# Nanobody mutations at the surface of a fibronectin type-III domain protein

The target is a fibronectin type-III domain-containing protein from jawed vertebrates.

Target sequence: MSAGEAGCSLCPEHSYTEEAGSMQCHCKDDYYRLPLDPPSVPCTKPPTAPQTLGYSTRQSAVVLDWKPPEDSGGRTDITYNALCSRCAVTLQACGPCDSRIEFVPQQLGLVDTAVTVVNLLPYVNYTFRVEAVNGVSDLSPAPRMYVEITVAMSQGGWQPVVRTAVIWCAMLSLCNTIRITKDKNRIQRSAGLNKTVLVSALN

Starting nanobody: EVQLVESGGGQVETGGSLRLSCQASGSISSLLRLAWFRQRPGKEREFVATIRPSNNEATYGSSVKGRFTISRDNAKSTVYLQMNSLKPEDTAVYYCYARGFFDDSWGQGTQVTVSS

Co-folded model of the target and the binder:
């Protein structure tokens, strides 16, 4: 027997031989080897979902961030795909996000654990999914594992009609005494510091 | 959700050829991934071939390399699997698979039987 067989007395991790003494090592169920993987390396599997998906918002952008999967599946070639959908406010159906939305640096094949999504519309609920994939993920029939989060976009302090009106007043410095009640009534006091909008912007 | 319908399965002798087709209900050029899987009798569903719609990059399972070819026709929204030099161990139900942005779609499967 040659030195090669002596070095292959045991199959690599997550593989087995069908016959004693065989040089053919087969991957166990749910484990895979790429065609170009050397036969001496362990069989590997798809990664688990990314962990701890979070976000932060600015005006029309969201920064998504997450942690790597708890189980990389035994590979180091992990990348991430960020997916976006939007749902109608009425919760009737969700569909793909608007084509003008952009992912920075890219949507698919992310190497880092963060991505910025820009050109989002205000007052829209966006659902983002992040999935982790590795070189053998495409060989598995199992559903991809992902983590998701729904983000309700707002302009931060941007209120529909009332805020616009107050901002107009503040910008013109003409609405010194008109106060929008808060809360229930927004704003007020006398006195003329109305930014009521600007007051909310200044207060 | 994309709907997938396979056709082209049947019986064939060892060494023969078959071409499977998978018709998608919508554009396949915008999908993230297209693939064929199969389930042999008594076995788990296993990978056969995949193609990335954006650039035609294809990858094959080791048991079919050199014998099977995955391809697609975007105008017809169709994915193909050309199977040559068929062996009895290729007997299986073959499934078309597509991954869109938010959902995976599987076809109903088509039976391929290779007789000795």
């Amino acid at each position: 027997m040659s030195a090669g067989e002596a070095g292959c007395s045991l199959c690599p991790e997550h593989s087995y031989t069908e016959e004693a003494g065989s040089m053919q090592c087969h991957c166990k169920d749910d484990y895979y080897r790429l065609p170009l993987d050397p036969p001496s390396v362990p069989c590997t599997k798809p990664p688990t979902a990314p962990q701890t998906l979070g976000y932060s918002t600015r005006q029309s952008a969201v920064v998504l961030d997450w942690k790597p999967p708890e189980d990389s599946g035994g590979r180091t070639d992990i990348t991430y795909n960020a997916l976006c959908s939007r749902c109608a406010v009425t919760l009737q159906a969700c569909g793909p996000c608007d084509s003008r939305i952009e992912f920075v640096p890219q949507q698919l094949g992310l190497v880092d654990t963060a991505v910025t999504v820009v050109n989002l519309l205000p007052y829209v609920n966006y659902t983002f999914r992040v999935e982790a994939v590795n070189g053998v993920s495409d060989l598995s029939p199992a559903p991809r594992m992902y983590v998701e989060i729904t983000v309700a976009m707002s302009q931060g302090g941007w209120q529909p009609v009332v805020r616009t009106a107050v901002i107009w007043c503040a910008m013109l410095s003409l609405c010194n005494t008109i106060r929008i009640t808060k809360d229930k009534n927004r704003i007020q006091r006398s006195a003329g510091l109305n930014k009521t909008v600007l007051v909310s912007a200044l207060n | 959700e994309v709907q997938l319908v396979e056709s082209g399965g049947g019986q064939v002798e060892t060494g023969g050829s078959l071409r499977l087709s998978c018709q998608a209900s919508g554009s396949i050029s915008s999908l993230l991934r297209l693939a064929w899987f199969r389930q042999r009798p008594g076995k788990e569903r296993e990978f056969v071939a995949t193609i990335r719609p954006s650039n035609n990059e294809a990858t094959y399972g080791s048991s079919v390399k050199g014998r099977f070819t995955i391809s697609r026709d975007n105008a017809k929204s169709t994915v193909y699997l050309q199977m040559n030099s068929l062996k009895p161990e290729d007997t299986a139900v073959y499934y078309c698979y597509a991954r869109g942005f938010f959902d995976d779609s599987w076809g109903q499967g088509t039976q391929v039987t290779v007789s000795s």

The site spans strands, loops and a short helical stretch. Initially, the nanobody's R33 and R99 form salt bridges with target D138 and E131, its F102 lies against the strands, and its framework covers target L139 to P141. Numbering is sequential along each chain, not by an antibody scheme.

All structures and binding outcomes here come from computation, not experiment. Each mutant is built from and compared with the working design, the best so far.

## CDR2 and CDR3

What does T50H+R99Y do to the starting nanobody?

Prediction: Computed binding goes down sharply. T50 has no steady target contact, whereas R99 pairs with target E131. Losing that charge may matter, but the mutant cannot be placed reliably, so the cause is uncertain.

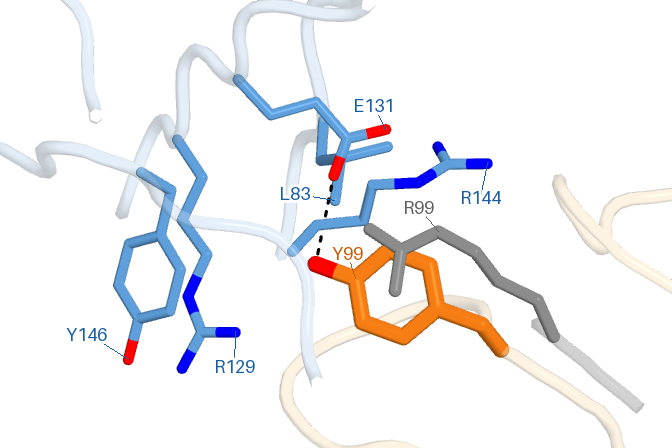
R99Y near target E131 and R144, with the old side chain gray, the new one orange and target residues blue. Each close-up shows one of several predicted models, with close polar atoms joined by dashes; some don't hold up in repeat predictions, and the text doesn't count them.

How does R52Y fare?

Prediction: It is predicted to boost binding and becomes the working design. In CDR2, R52 makes no lasting contact, while tyrosine hydrogen-bonds to target D138, probably because its hydroxyl is well placed for the carboxylate. In CDR3, F101 gains target Q107 and F102 loses target L83.

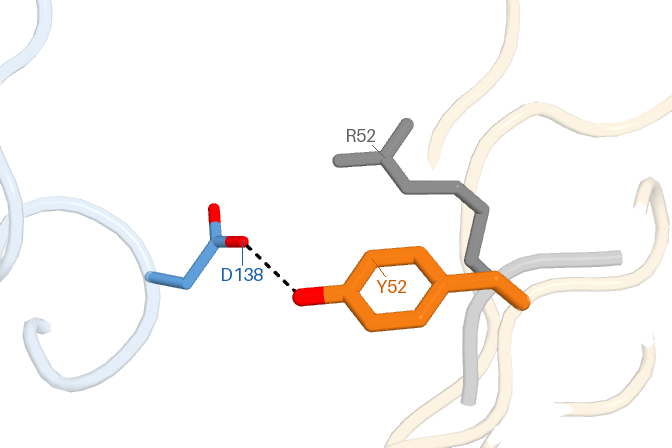
R52Y beside target D138.

What happens with F102Y?

Prediction: The mutation is predicted to be neutral and is not kept. Tyrosine retains target S85 and R129 and makes a backbone hydrogen bond to R129, but loses C84. Either aromatic ring seems to suit this strand surface.

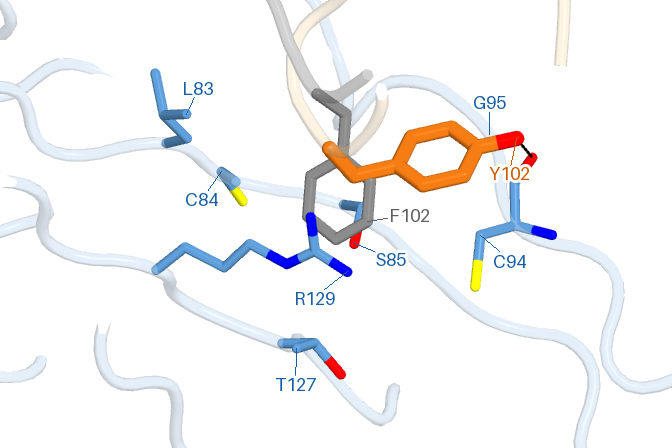
F102Y with target C84, S85 and R129.

## CDR1

What follows from L32W+R33N?

Prediction: Predicted affinity falls steeply. L32 only grazes target L108, whereas tryptophan lies against N81, L83, L108 and E131. Short, neutral asparagine gives up R33's salt bridge and hydrogen bond with target D138, and the pose shifts. Added bulk, lost charge or both could be responsible.

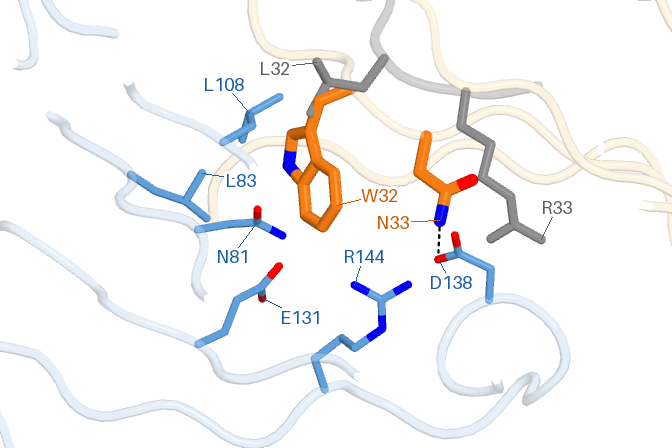
L32W+R33N with target L83, L108, E131 and D138.

And L32M+R33Y?

Prediction: Computed binding goes down. Methionine settles against target L108, while tyrosine touches target D138 and hydrogen-bonds to R144. These contacts may not repay the lost salt bridge, though neither mutation is isolated.

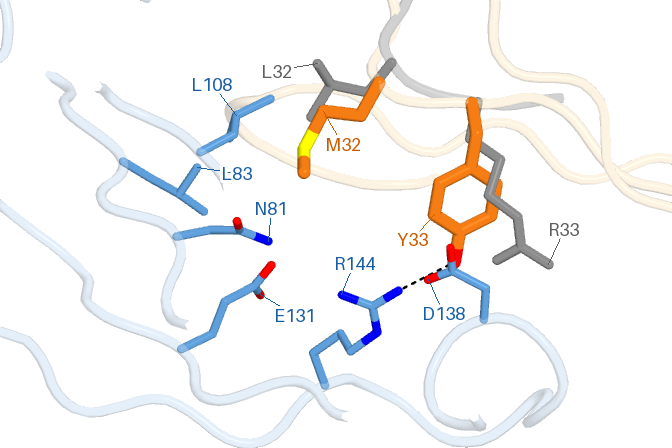
L32M+R33Y with target L108, D138 and R144.

## Across the binding loops

What is the effect of Y52L+Y97D+F102N?

Prediction: The combination is predicted to be strongly deleterious. Leucine cannot make Y52's hydrogen bond, and small, polar N102 only skims target S85 and R129, where the ring sat snugly. Position 97 makes no steady contact either way. The pose moves, and R33 and R99 lose their salt bridges.

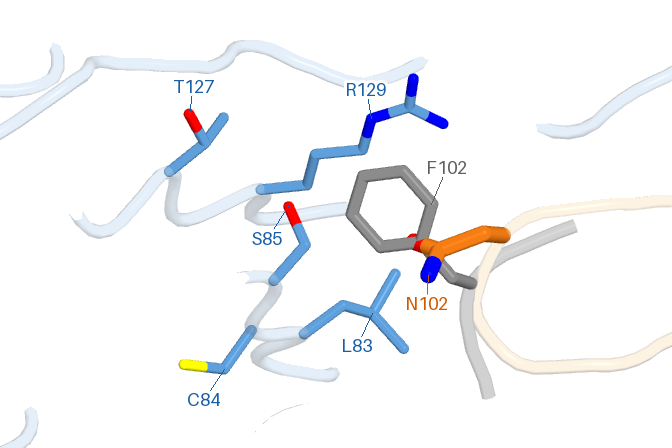
F102N with target C84, S85 and R129.

How does Y52I+Y97K compare?

Prediction: Predicted affinity holds about level, and the working design stays. Isoleucine loses the hydrogen bond to target D138, while K97 brushes target S140 to A142 and F101 gains target L83. These small gains might offset the loss.

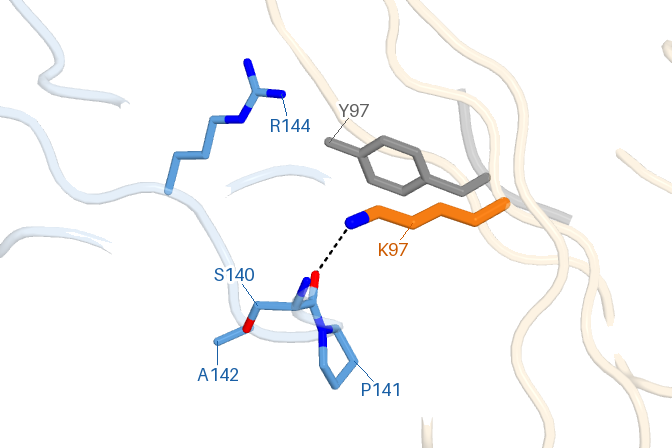
Y97K with target S140, P141 and A142.

What about D103P?

Prediction: It is predicted to be neutral and is set aside. Neither side chain steadily touches the target. Neighbouring F101 gains target P96, and F102 gains target L83 and T127, without evident benefit.

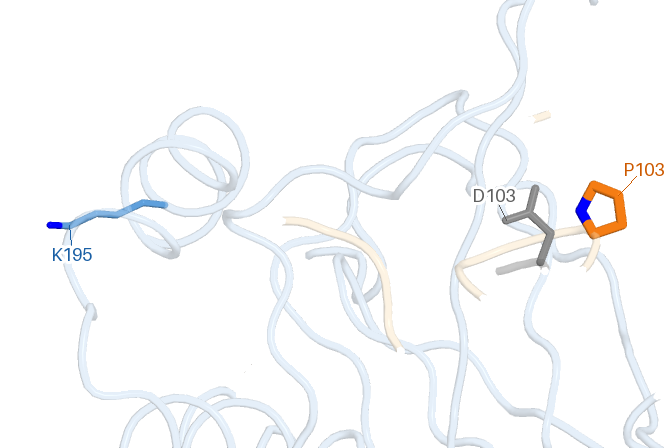
D103P with target K195.

What comes of L32M+F101Y+D104E?

Prediction: The set is predicted to be beneficial and is carried forward. M32 makes fuller contact with target L108, and the ring at 101 moves from target Q107 to L108. Glutamate, longer than aspartate, just reaches target P143 and R144. Better cover of the greasy leucine and an acid near the arginine could both help, but credit cannot be divided.

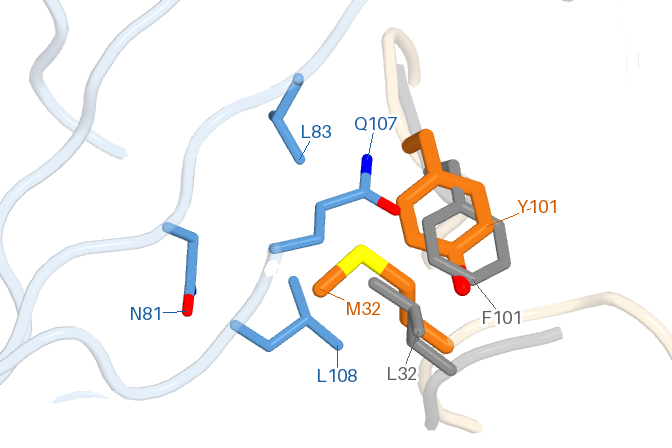
L32M+F101Y with target Q107 and L108.

## The acidic patch and its neighbours

How does R33I+Y52R+E104V turn out?

Prediction: Computed binding drops a long way. Isoleucine offers target D138 only nonpolar contact, though R52 swaps tyrosine's hydrogen bond for a salt bridge to it. V104 no longer reaches the target, and R99 loses its bridge to target E131. Relocating the positive charge is apparently not enough in this combination.

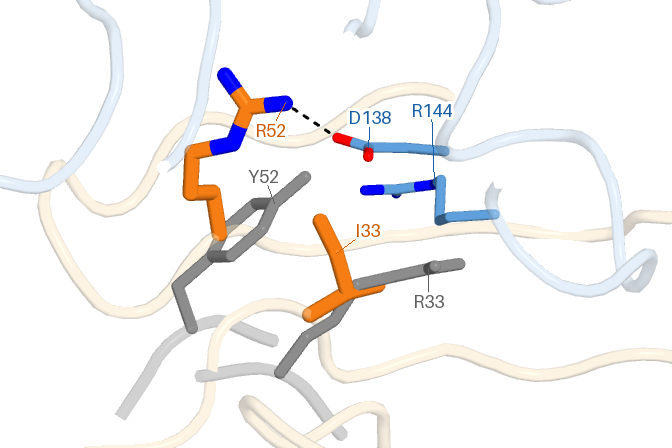
R33I+Y52R with target D138 and R144.

What does Y52P+R99K+Y101W do?

Prediction: It is predicted to diminish binding greatly. Proline loses the bond to target D138, and lysine, although positive, hardly reaches target E131. W101 spreads over target L83, Q107 and L108, while M32 loses L108. Arginine's reach may matter at 99, but the other mutations cloud that inference.

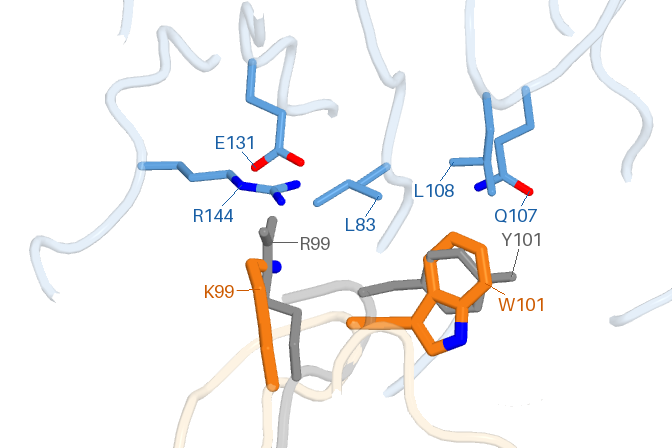
R99K+Y101W with target L83, Q107, L108 and E131.

What about Y52L by itself?

Prediction: Predicted affinity falls. The hydrogen bond to target D138 disappears, as does M32's contact with target L108. This isolated mutation supports a useful role for tyrosine, though the neutral Y52I+Y97K suggests it is not indispensable.

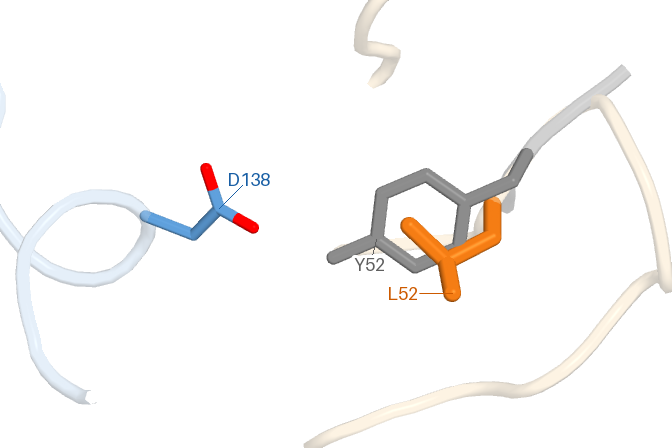
Y52L beside target D138.

What results from R33Y+R99W+F102K?

Prediction: The mutant is predicted to be severely deleterious. It removes both salt-bridging arginines and puts a positive charge where F102 meets target R129. Each could hurt, but no trustworthy pose emerges to show how.

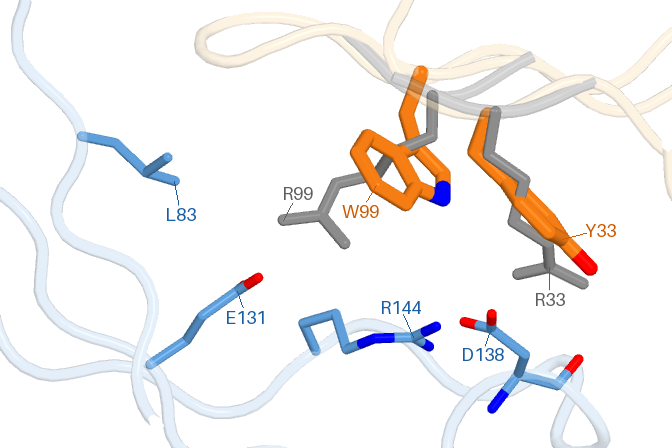
R33Y+R99W, laid onto the working design's pose, with target E131, D138 and R144.

## The CDR3 and CDR2 loops

How does Y101A+F102M+E104L perform?

Prediction: Computed binding goes down markedly. Alanine gives up Y101's contact with target L108. Methionine keeps F102's contacts with target S85, T127 and R129 but loses L83 and C84. L104 rests on target P143, with no charge to attract R144. Losing both aromatic rings is a plausible, unproven cause.

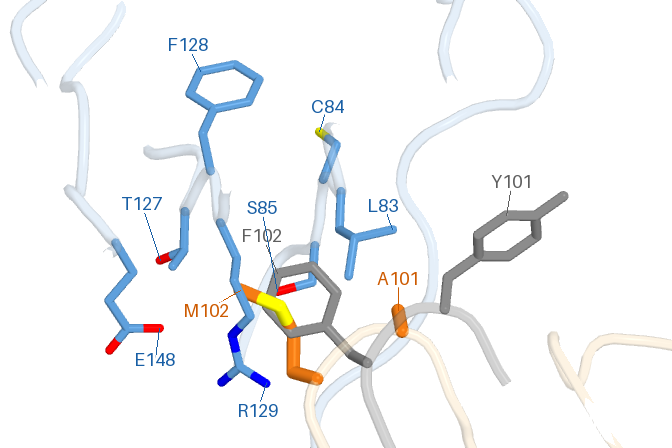
Y101A+F102M with target L83, C84, S85, T127 and R129.

What happens with P53I+S54E?

Prediction: Predicted affinity rises, and both mutations are kept. Neither position steadily touches the target before or after, so direct contacts do not explain the gain. Elsewhere, F37 regains target L139 and E104 hydrogen-bonds to the backbone of target R144, while R33 loses its hydrogen bond to D138's backbone.

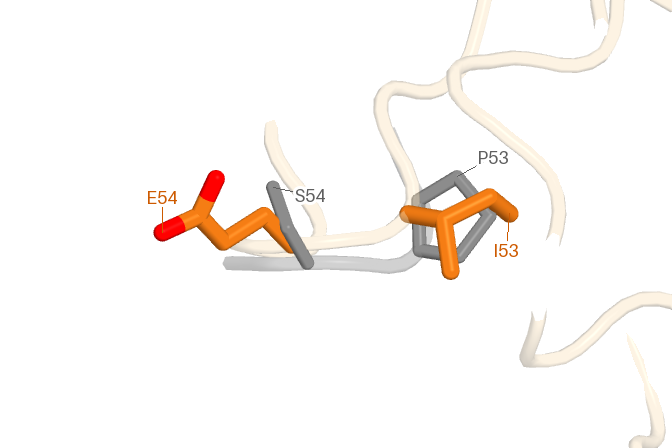
P53I+S54E, with no target residue close enough to draw.

## The whole interface

The best design carries L32M+R52Y+P53I+S54E+F101Y+D104E. Its predicted binding is far better than the starting nanobody's, and its interface is modelled with confidence.

Final sequence: EVQLVESGGGQVETGGSLRLSCQASGSISSLMRLAWFRQRPGKEREFVATIYIENNEATYGSSVKGRFTISRDNAKSTVYLQMNSLKPEDTAVYYCYARGYFDESWGQGTQVTVSS

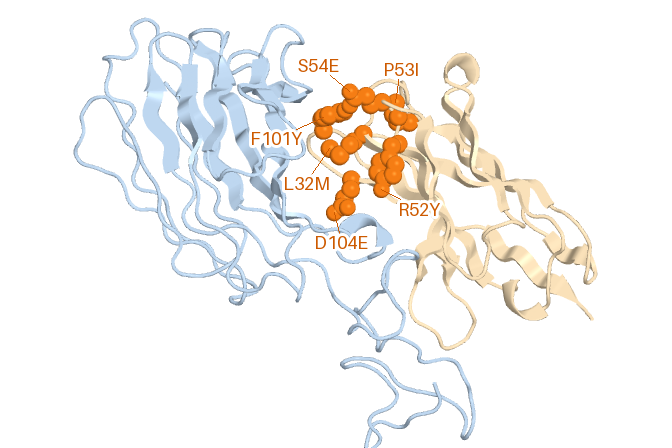
The final complex, with the target pale blue, the binder pale orange and side chains that differ from the start as orange spheres.

What does this target want from a binder?

The predictions favor arginines at binder positions 33 and 99, paired with target D138 and E131, despite the nearby positive charge of target R144. Every mutant replacing either fares worse, although none does so in isolation. Tyrosine at 52 adds a hydrogen bond to D138, and phenylalanine or tyrosine at 102 suits the strands around target S85 and R129.

With less certainty, they favor methionine at 32 and tyrosine at 101 by target Q107 and L108, glutamate at 104 by target R144, and I53 with E54. The unmutated framework residues F37, R45, F47 and W106 cover target L139 to P141.

The predictions argue against giving up either salt bridge, putting leucine at 52 or stripping CDR3 of its aromatic rings. Extra contact alone is no guarantee: tryptophans at 32 and 101 touch more of the target, yet appear only in mutants with much weaker predicted binding.